Q: The target is an LVIVD repeat-containing protein from Cytophagales.

Target sequence: MMKTLPHLLLTLLILSSCMTSPDETPVNGELFQGLGYKPIYATGAELKNVNITTSEALRSPGKIYILDRYLFVNEMGKGVHIIDNSDPKNPKNLSFISILGNYDIAAKGTWLYADNATDLLVFDISNPVEPKLSKRIANAIPMHNYPPFQNVYFECVDNKKGTIVGWEKVTMAAKPNCFR

Starting binder: MKYIAKVIFKDYNGERYSPDGVSYDREIEEGDEFYLFLPQNKDGEFNIYFIPVDEDLDESIDKIYEKEK

Predicted complex (target, then binder):
Amino acid sequence: MMKTLPHLLLTLLILSSCMTSPDETPVNGELFQGLGYKPIYATGAELKNVNITTSEALRSPGKIYILDRYLFVNEMGKGVHIIDNSDPKNPKNLSFISILGNYDIAAKGTWLYADNATDLLVFDISNPVEPKLSKRIANAIPMHNYPPFQNVYFECVDNKKGTIVGWEKVTMAAKPNCFR
Amino acid sequence: MKYIAKVIFKDYNGERYSPDGVSYDREIEEGDEFYLFLPQNKDGEFNIYFIPVDEDLDESIDKIYEKEK
Repeated sequence: MMKTLPHLLLTLLILSSCMTSPDETPVNGELFQGLGYKPIYATGAELKNVNITTSEALRSPGKIYILDRYLFVNEMGKGVHIIDNSDPKNPKNLSFISILGNYDIAAKGTWLYADNATDLLVFDISNPVEPKLSKRIANAIPMHNYPPFQNVYFECVDNKKGTIVGWEKVTMAAKPNCFR
Repeated sequence: MKYIAKVIFKDYNGERYSPDGVSYDREIEEGDEFYLFLPQNKDGEFNIYFIPVDEDLDESIDKIYEKEK
């Protein structure tokens, strides 16, 4: 299957490569083309702010857990949607569990497991419309100081700024010092 | 509800995917099948529908997609 991104990327590459300075000319291989990734940091207080909020639109759905008439849907990086599926043709988005750095969910019965950056959260979902945070297992998940993409330039992580909860693709005026 | 899910993403351009990552609170029996359909509207927002396998899948998808426009 052909991907539509190559055409846009090729256009940007052509425009970005009009450089006139010989001192800055990259030599082969890993040409910087003005796009890179910046880490998104959260403080400990922001990470611990795990709440049930009003519903949000599904933008980047991940894994789905089906519990009877209810759906729990990961919103990549942000938390878990709770959806009433009593009428499969008219789903009702009920609420959202706000969890910074949540990229995955797993479940067994009425126990829902979710990452919260480097922590593992355990929710009791025996009442699916009122999830209760039952346990936080601190530092259960390894933190990577690089984005989950290969062959990308990125702003090097400064761990003094907090815990990484995501990566933002941005236009950068200068080549960042990190690459993977 | 006892279904064997197939997951279909249909983005704004009409492509279909069968993503991994649907799980259930209990074992799903053979013969209780459905499609899990996640249409995306022009604003990039997804919805989630179940389509029983005894329905015409393409007709159901078209009806739902038209409603999501």

All structures here are modelled, and every effect on binding is a prediction, not a measurement.

What happens on mutating the binder's glycine 44 to glutamine?

A: Gly44, in strand 5, grazes target Leu58 and Arg59. The design is predicted to bind far worse. It has no reliable pose; perhaps this spot needs glycine's small size or backbone freedom.

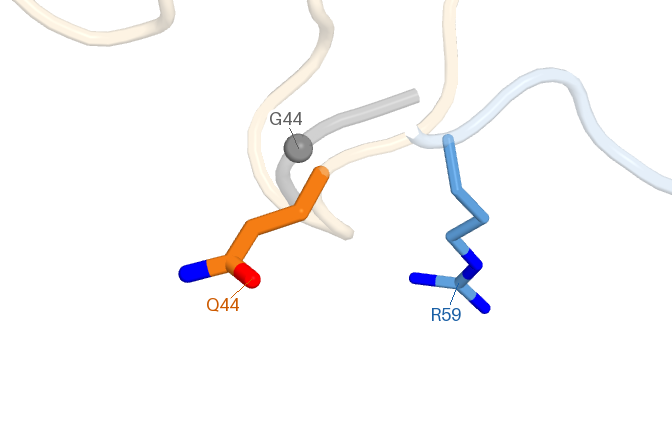
Glycine 44 to glutamine beside target Arg59, with the old residue gray, the new orange and the target blue. The close-ups each come from a single predicted structure, whose polar contacts are dashed; the text follows the consensus of the predictions, so the two can differ.

Q: What about glycine 21 to lysine?

A: This loop glycine makes a backbone hydrogen bond with target Ile64. The mutation is predicted to be harmless, without displacing the incumbent. Lys21 keeps the bond, which needs no particular side chain.

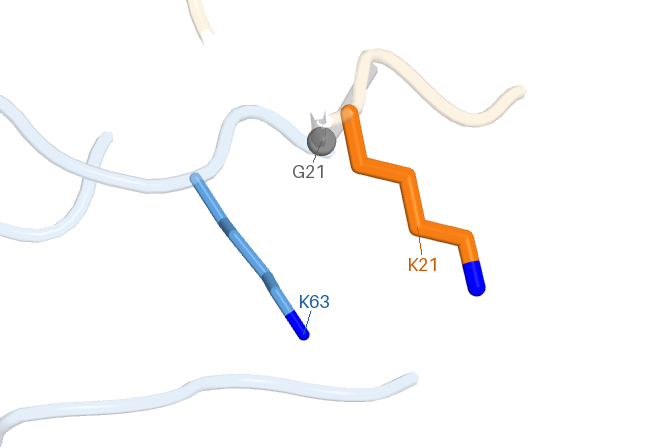
Glycine 21 to lysine near target Lys63.

Q: And phenylalanine 34 to methionine with glutamate 45 to arginine?

A: Phe34, in strand 4, has no lasting target contact; Glu45, in strand 5, rests against target Ala57 and forms a salt bridge with Arg59. The pair underperforms in silico. Its placement is uncertain. Charge repulsion from Arg59 may contribute, but neither mutation is isolated.

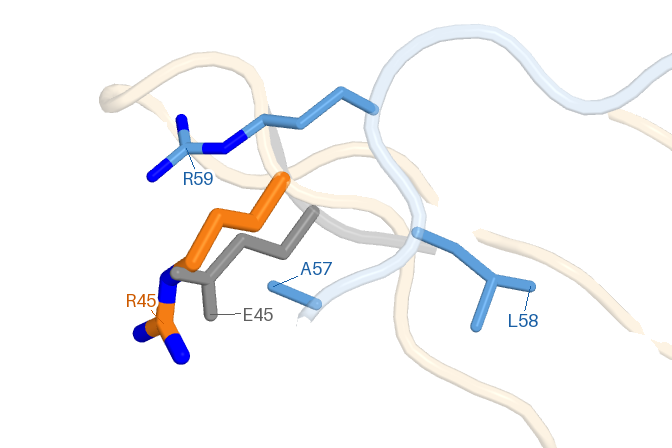
Glutamate 45 to arginine beside target Ala57, Leu58 and Arg59.

Q: How does glutamate 45 to phenylalanine fare alone?

A: Replacing that partner of target Ala57 and Arg59 makes the modelled interaction much weaker. No dependable pose emerges; a bulky ring may fit poorly here.

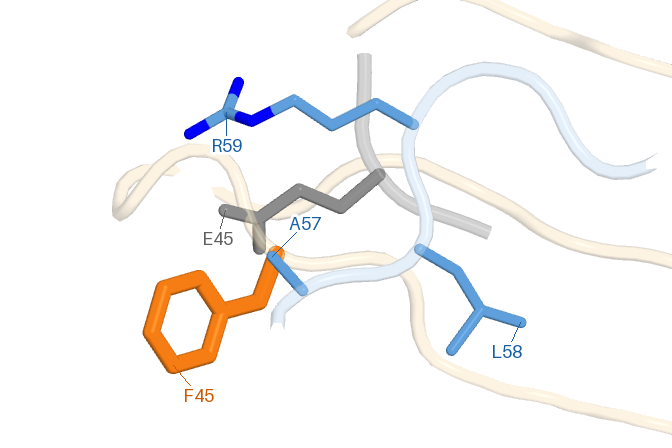
Glutamate 45 to phenylalanine beside target Ala57, Leu58 and Arg59.

Q: What does proline 39 to leucine do?

A: Pro39, in strand 4, makes no consistent target contact. The design is predicted to bind better and becomes the incumbent. Leu39 makes none either, but the pose shifts, bringing binder Tyr17 against target Pro61 and binder Val22 against target Lys63. Restoring the backbone amide hydrogen that proline lacks may regularize the strand.

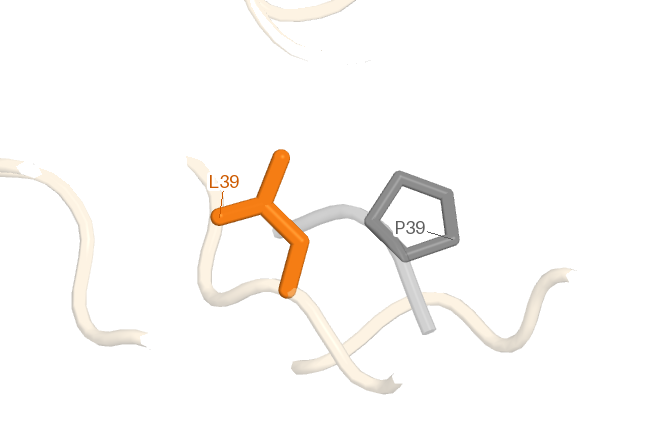
Proline 39 to leucine, with no target residue close enough to draw.

Q: What about proline 19 to threonine plus aspartate 20 to methionine?

A: In this loop, Pro19 leans on target Gly62, while Asp20 brushes target Pro148 and Phe149. The design is less likely to bind, by the model. Without a trustworthy pose, contacts cannot explain why.

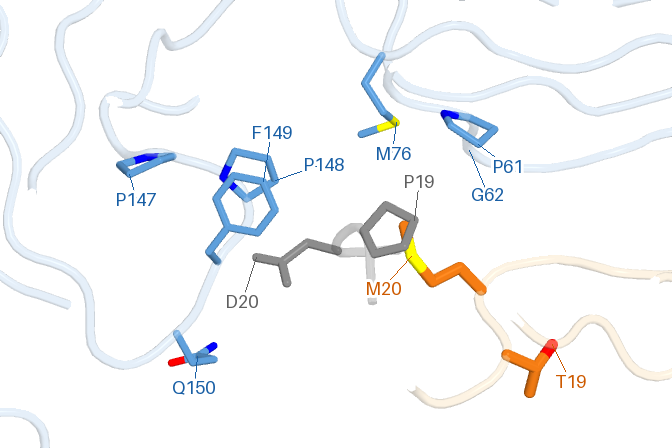
Proline 19 to threonine and aspartate 20 to methionine, laid onto the earlier pose near target Gly62, Pro148 and Phe149.

Q: And leucine 36 to phenylalanine?

A: Leu36, in strand 4, just reaches target Ile64. The mutation is predicted to be very harmful. The binder finds no convincing placement, possibly because the ring crowds the interface.

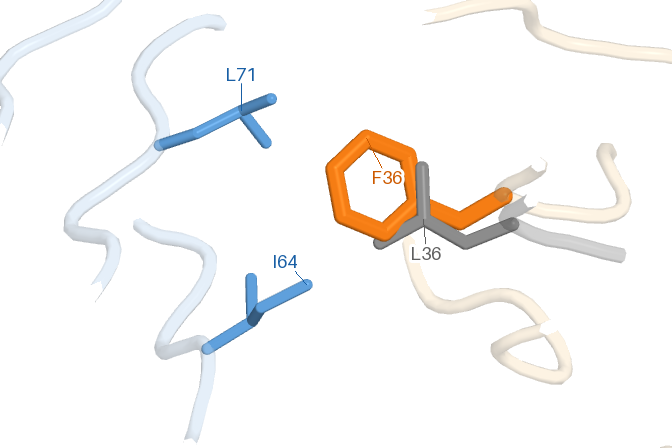
Leucine 36 to phenylalanine near target Ile64 and Leu71.

Q: How about proline 19 to isoleucine?

A: Pro19 sits against target Gly62. With isoleucine, the modelled interaction gets weaker. Ile19 only skims Gly62, and binder Val22 loses its contact there, suggesting that proline's rigidity positions the loop.

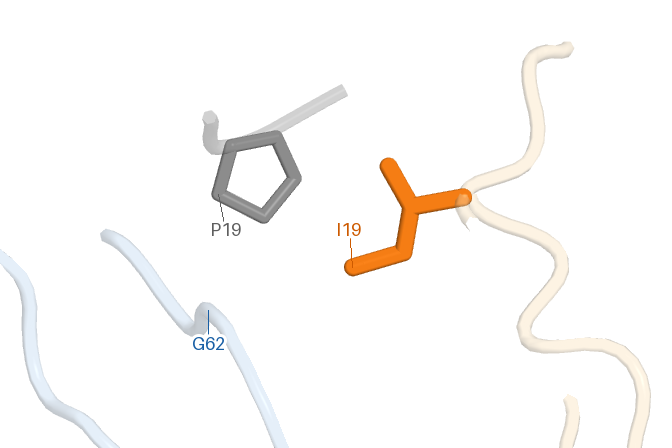
Proline 19 to isoleucine near target Gly62, with the old binder laid onto the new pose.

Q: What of aspartate 20 to asparagine with glutamate 45 to lysine?

A: Asp20 lightly contacts target Pro148 and Phe149, and Glu45 pairs with target Arg59. This design underperforms badly in silico, with no reliable pose. A positive charge near Arg59 is again suspect, though Asn20 may contribute.

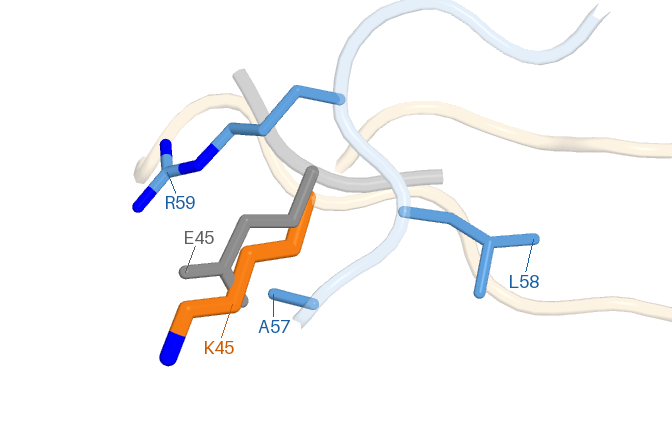
Glutamate 45 to lysine beside target Ala57, Leu58 and Arg59.

Q: And aspartate 20 to glutamate with leucine 36 to arginine?

A: Both make glancing contacts, Asp20 with target Pro148 and Phe149, Leu36 with target Ile64. By the model, binding is far less likely. The pose is unresolved; putting arginine's charge against a hydrophobic surface could be costly, but the two effects cannot be separated.

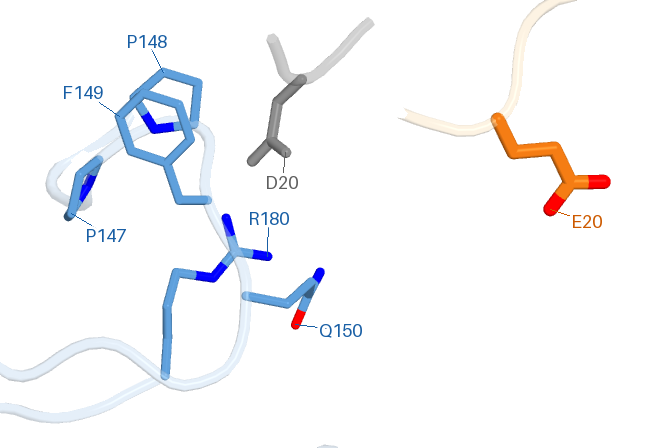
Aspartate 20 to glutamate, laid onto the earlier pose near target Pro148, Phe149 and Arg180.

Q: What comes of phenylalanine 34 to tyrosine with glutamate 45 to valine?

A: Phe34 lacks a steady target partner, while Glu45 meets target Ala57 and Arg59. The design outperforms the incumbent in silico, so both mutations carry forward. Tyr34 lies against target Pro88, and Val45 keeps the Ala57 contact without the salt bridge. Binder Tyr24 gains a hydrogen bond to target Lys63's backbone, while binder Val22 leaves target Gly62. Compact, strand-favoring valine may fit where longer replacements do not, but either mutation could be responsible.

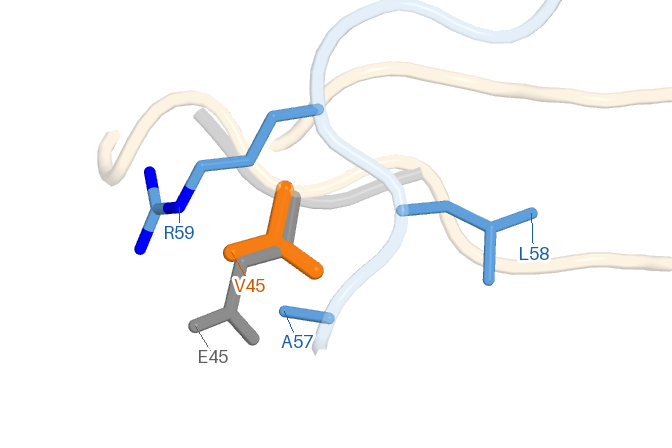
Glutamate 45 to valine beside target Ala57, Leu58 and Arg59.

Q: How does proline 19 to leucine fare?

A: Pro19 now touches target Met76. The design is predicted to bind worse. Leu19 meets target Gly62, but binder Tyr17 loses its packing and hydrogen bond with target Pro61, and binder Tyr24 its bond to target Lys63. Again, proline seems to shape the loop.

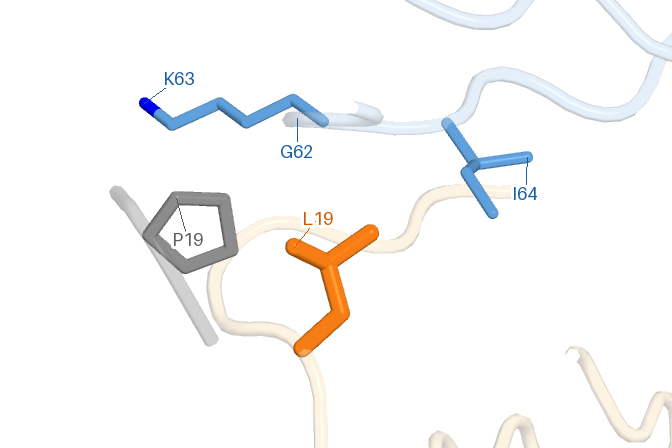
Proline 19 to leucine near target Gly62, Lys63 and Ile64, with the old binder laid onto the new pose.

Q: What about lysine 10 to alanine?

A: Lys10, in strand 1, has no persistent target contact. The mutation is predicted to be helpful and joins the incumbent. Ala10 has none either, but the binder shifts: its Gly21 and Ser23 gain backbone hydrogen bonds with target Ile64, and its Asp20 meets target Lys63. Binder Tyr17 and Tyr24 release target Pro61 and Lys63, respectively. Fuller strand pairing may explain the gain, though how alanine prompts it is unclear.

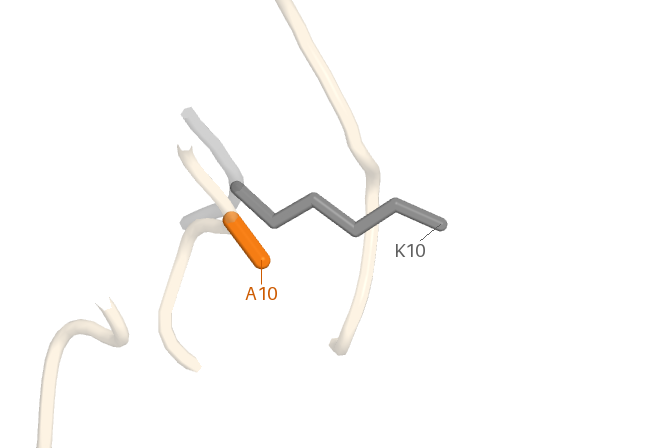
Lysine 10 to alanine, with no target residue close enough to draw.

Q: And aspartate 25 to serine?

A: Loop residue Asp25 rests against target Tyr65 and Leu67 and shares a backbone hydrogen bond with Ile66. The modelled interaction gets weaker. Ser25 retains only Tyr65, and binder Asp20 and Gly21 lose their contacts with target Lys63 and Ile64. Binder Leu36 moves from target Leu71 to Ile64, while binder Phe50 picks up Leu71. Serine may be too small to anchor this end of the pairing.

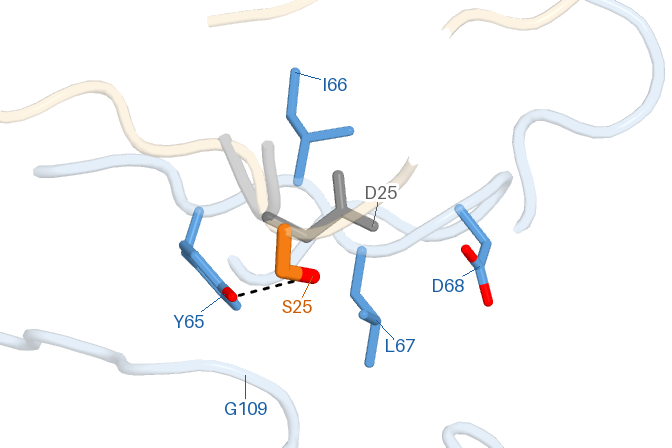
Aspartate 25 to serine near target Tyr65, Ile66 and Leu67.

Q: What about tyrosine 12 to glutamate with aspartate 32 to glutamate?

A: Neither loop residue Tyr12 nor Asp32, in strand 4, steadily contacts the target. The design is predicted to bind much worse. The glutamates also stay clear, but the pose shifts: target Ile64 gains binder Leu36 while losing binder Phe9 and its backbone bonds to Gly21 and Ser23. Indirect disruption of the pairing is plausible, from either mutation.

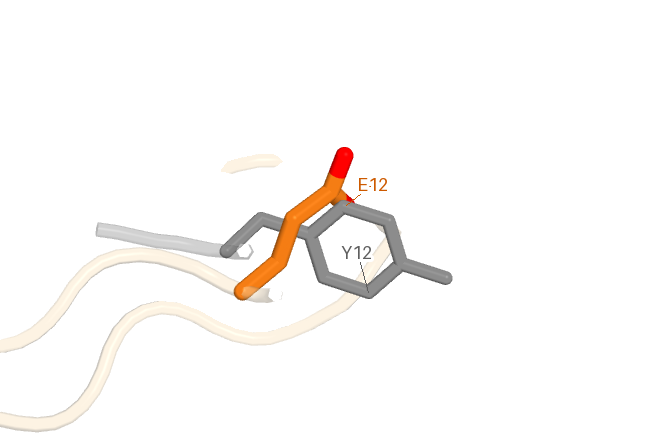
Tyrosine 12 to glutamate, with no target residue close enough to draw.

Q: How about isoleucine 28 to proline?

A: Ile28 lies in a loop without stable target contact. The design underperforms in silico. Pro28 has no such contact either, so the interface offers no explanation.

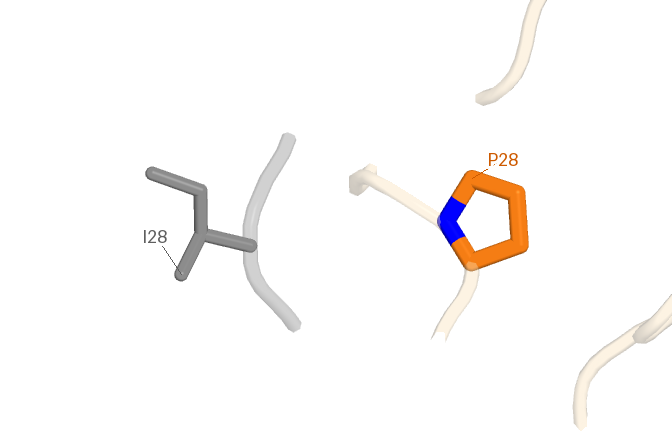
Isoleucine 28 to proline, with the old binder laid onto the new pose and no target residue close enough to draw.

Q: Which design is best overall?

A: The one combining proline 39 to leucine, phenylalanine 34 to tyrosine, glutamate 45 to valine and lysine 10 to alanine. It is predicted to bind far better than the start, with a confidently modelled interface.

Its sequence: MKYIAKVIFADYNGERYSPDGVSYDREIEEGDEYYLFLLQNKDGVFNIYFIPVDEDLDESIDKIYEKEK

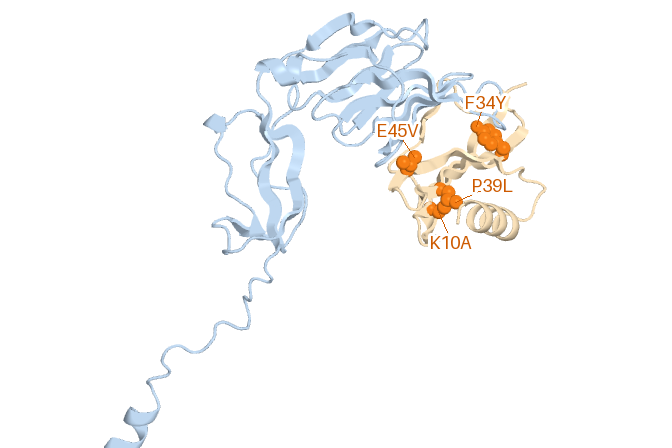
The whole final complex, with the target pale blue, the binder pale orange and side chains that differ from the start as orange spheres.

Q: What does this target want from a binder?

A: The predictions favor backbone pairing: binder Gly21, Ser23 and Asp25 with target Ile64 and Ile66, and binder Phe46 with target Leu58. Hydrophobic side chains surround it. Binder Val7 and Phe9 cover target Ile64; binder Phe9, Leu38 and Phe46 meet target Pro61; and binder Ile48 and Phe50 reach target Ile83 and Pro88, respectively. Binder Tyr34 also touches Pro88 and hydrogen-bonds to target Asn85.

On the binder, they also favor leucine at 36 against target Leu71, aspartate at 25, glycine at 44, proline at 19 and, alongside Tyr34, compact valine at 45. Leu39 and Ala10 appear to help indirectly. They argue against phenylalanine at 36 or 45, proline at 28 or 39 and, from paired mutations only, positive charge at 36 or 45.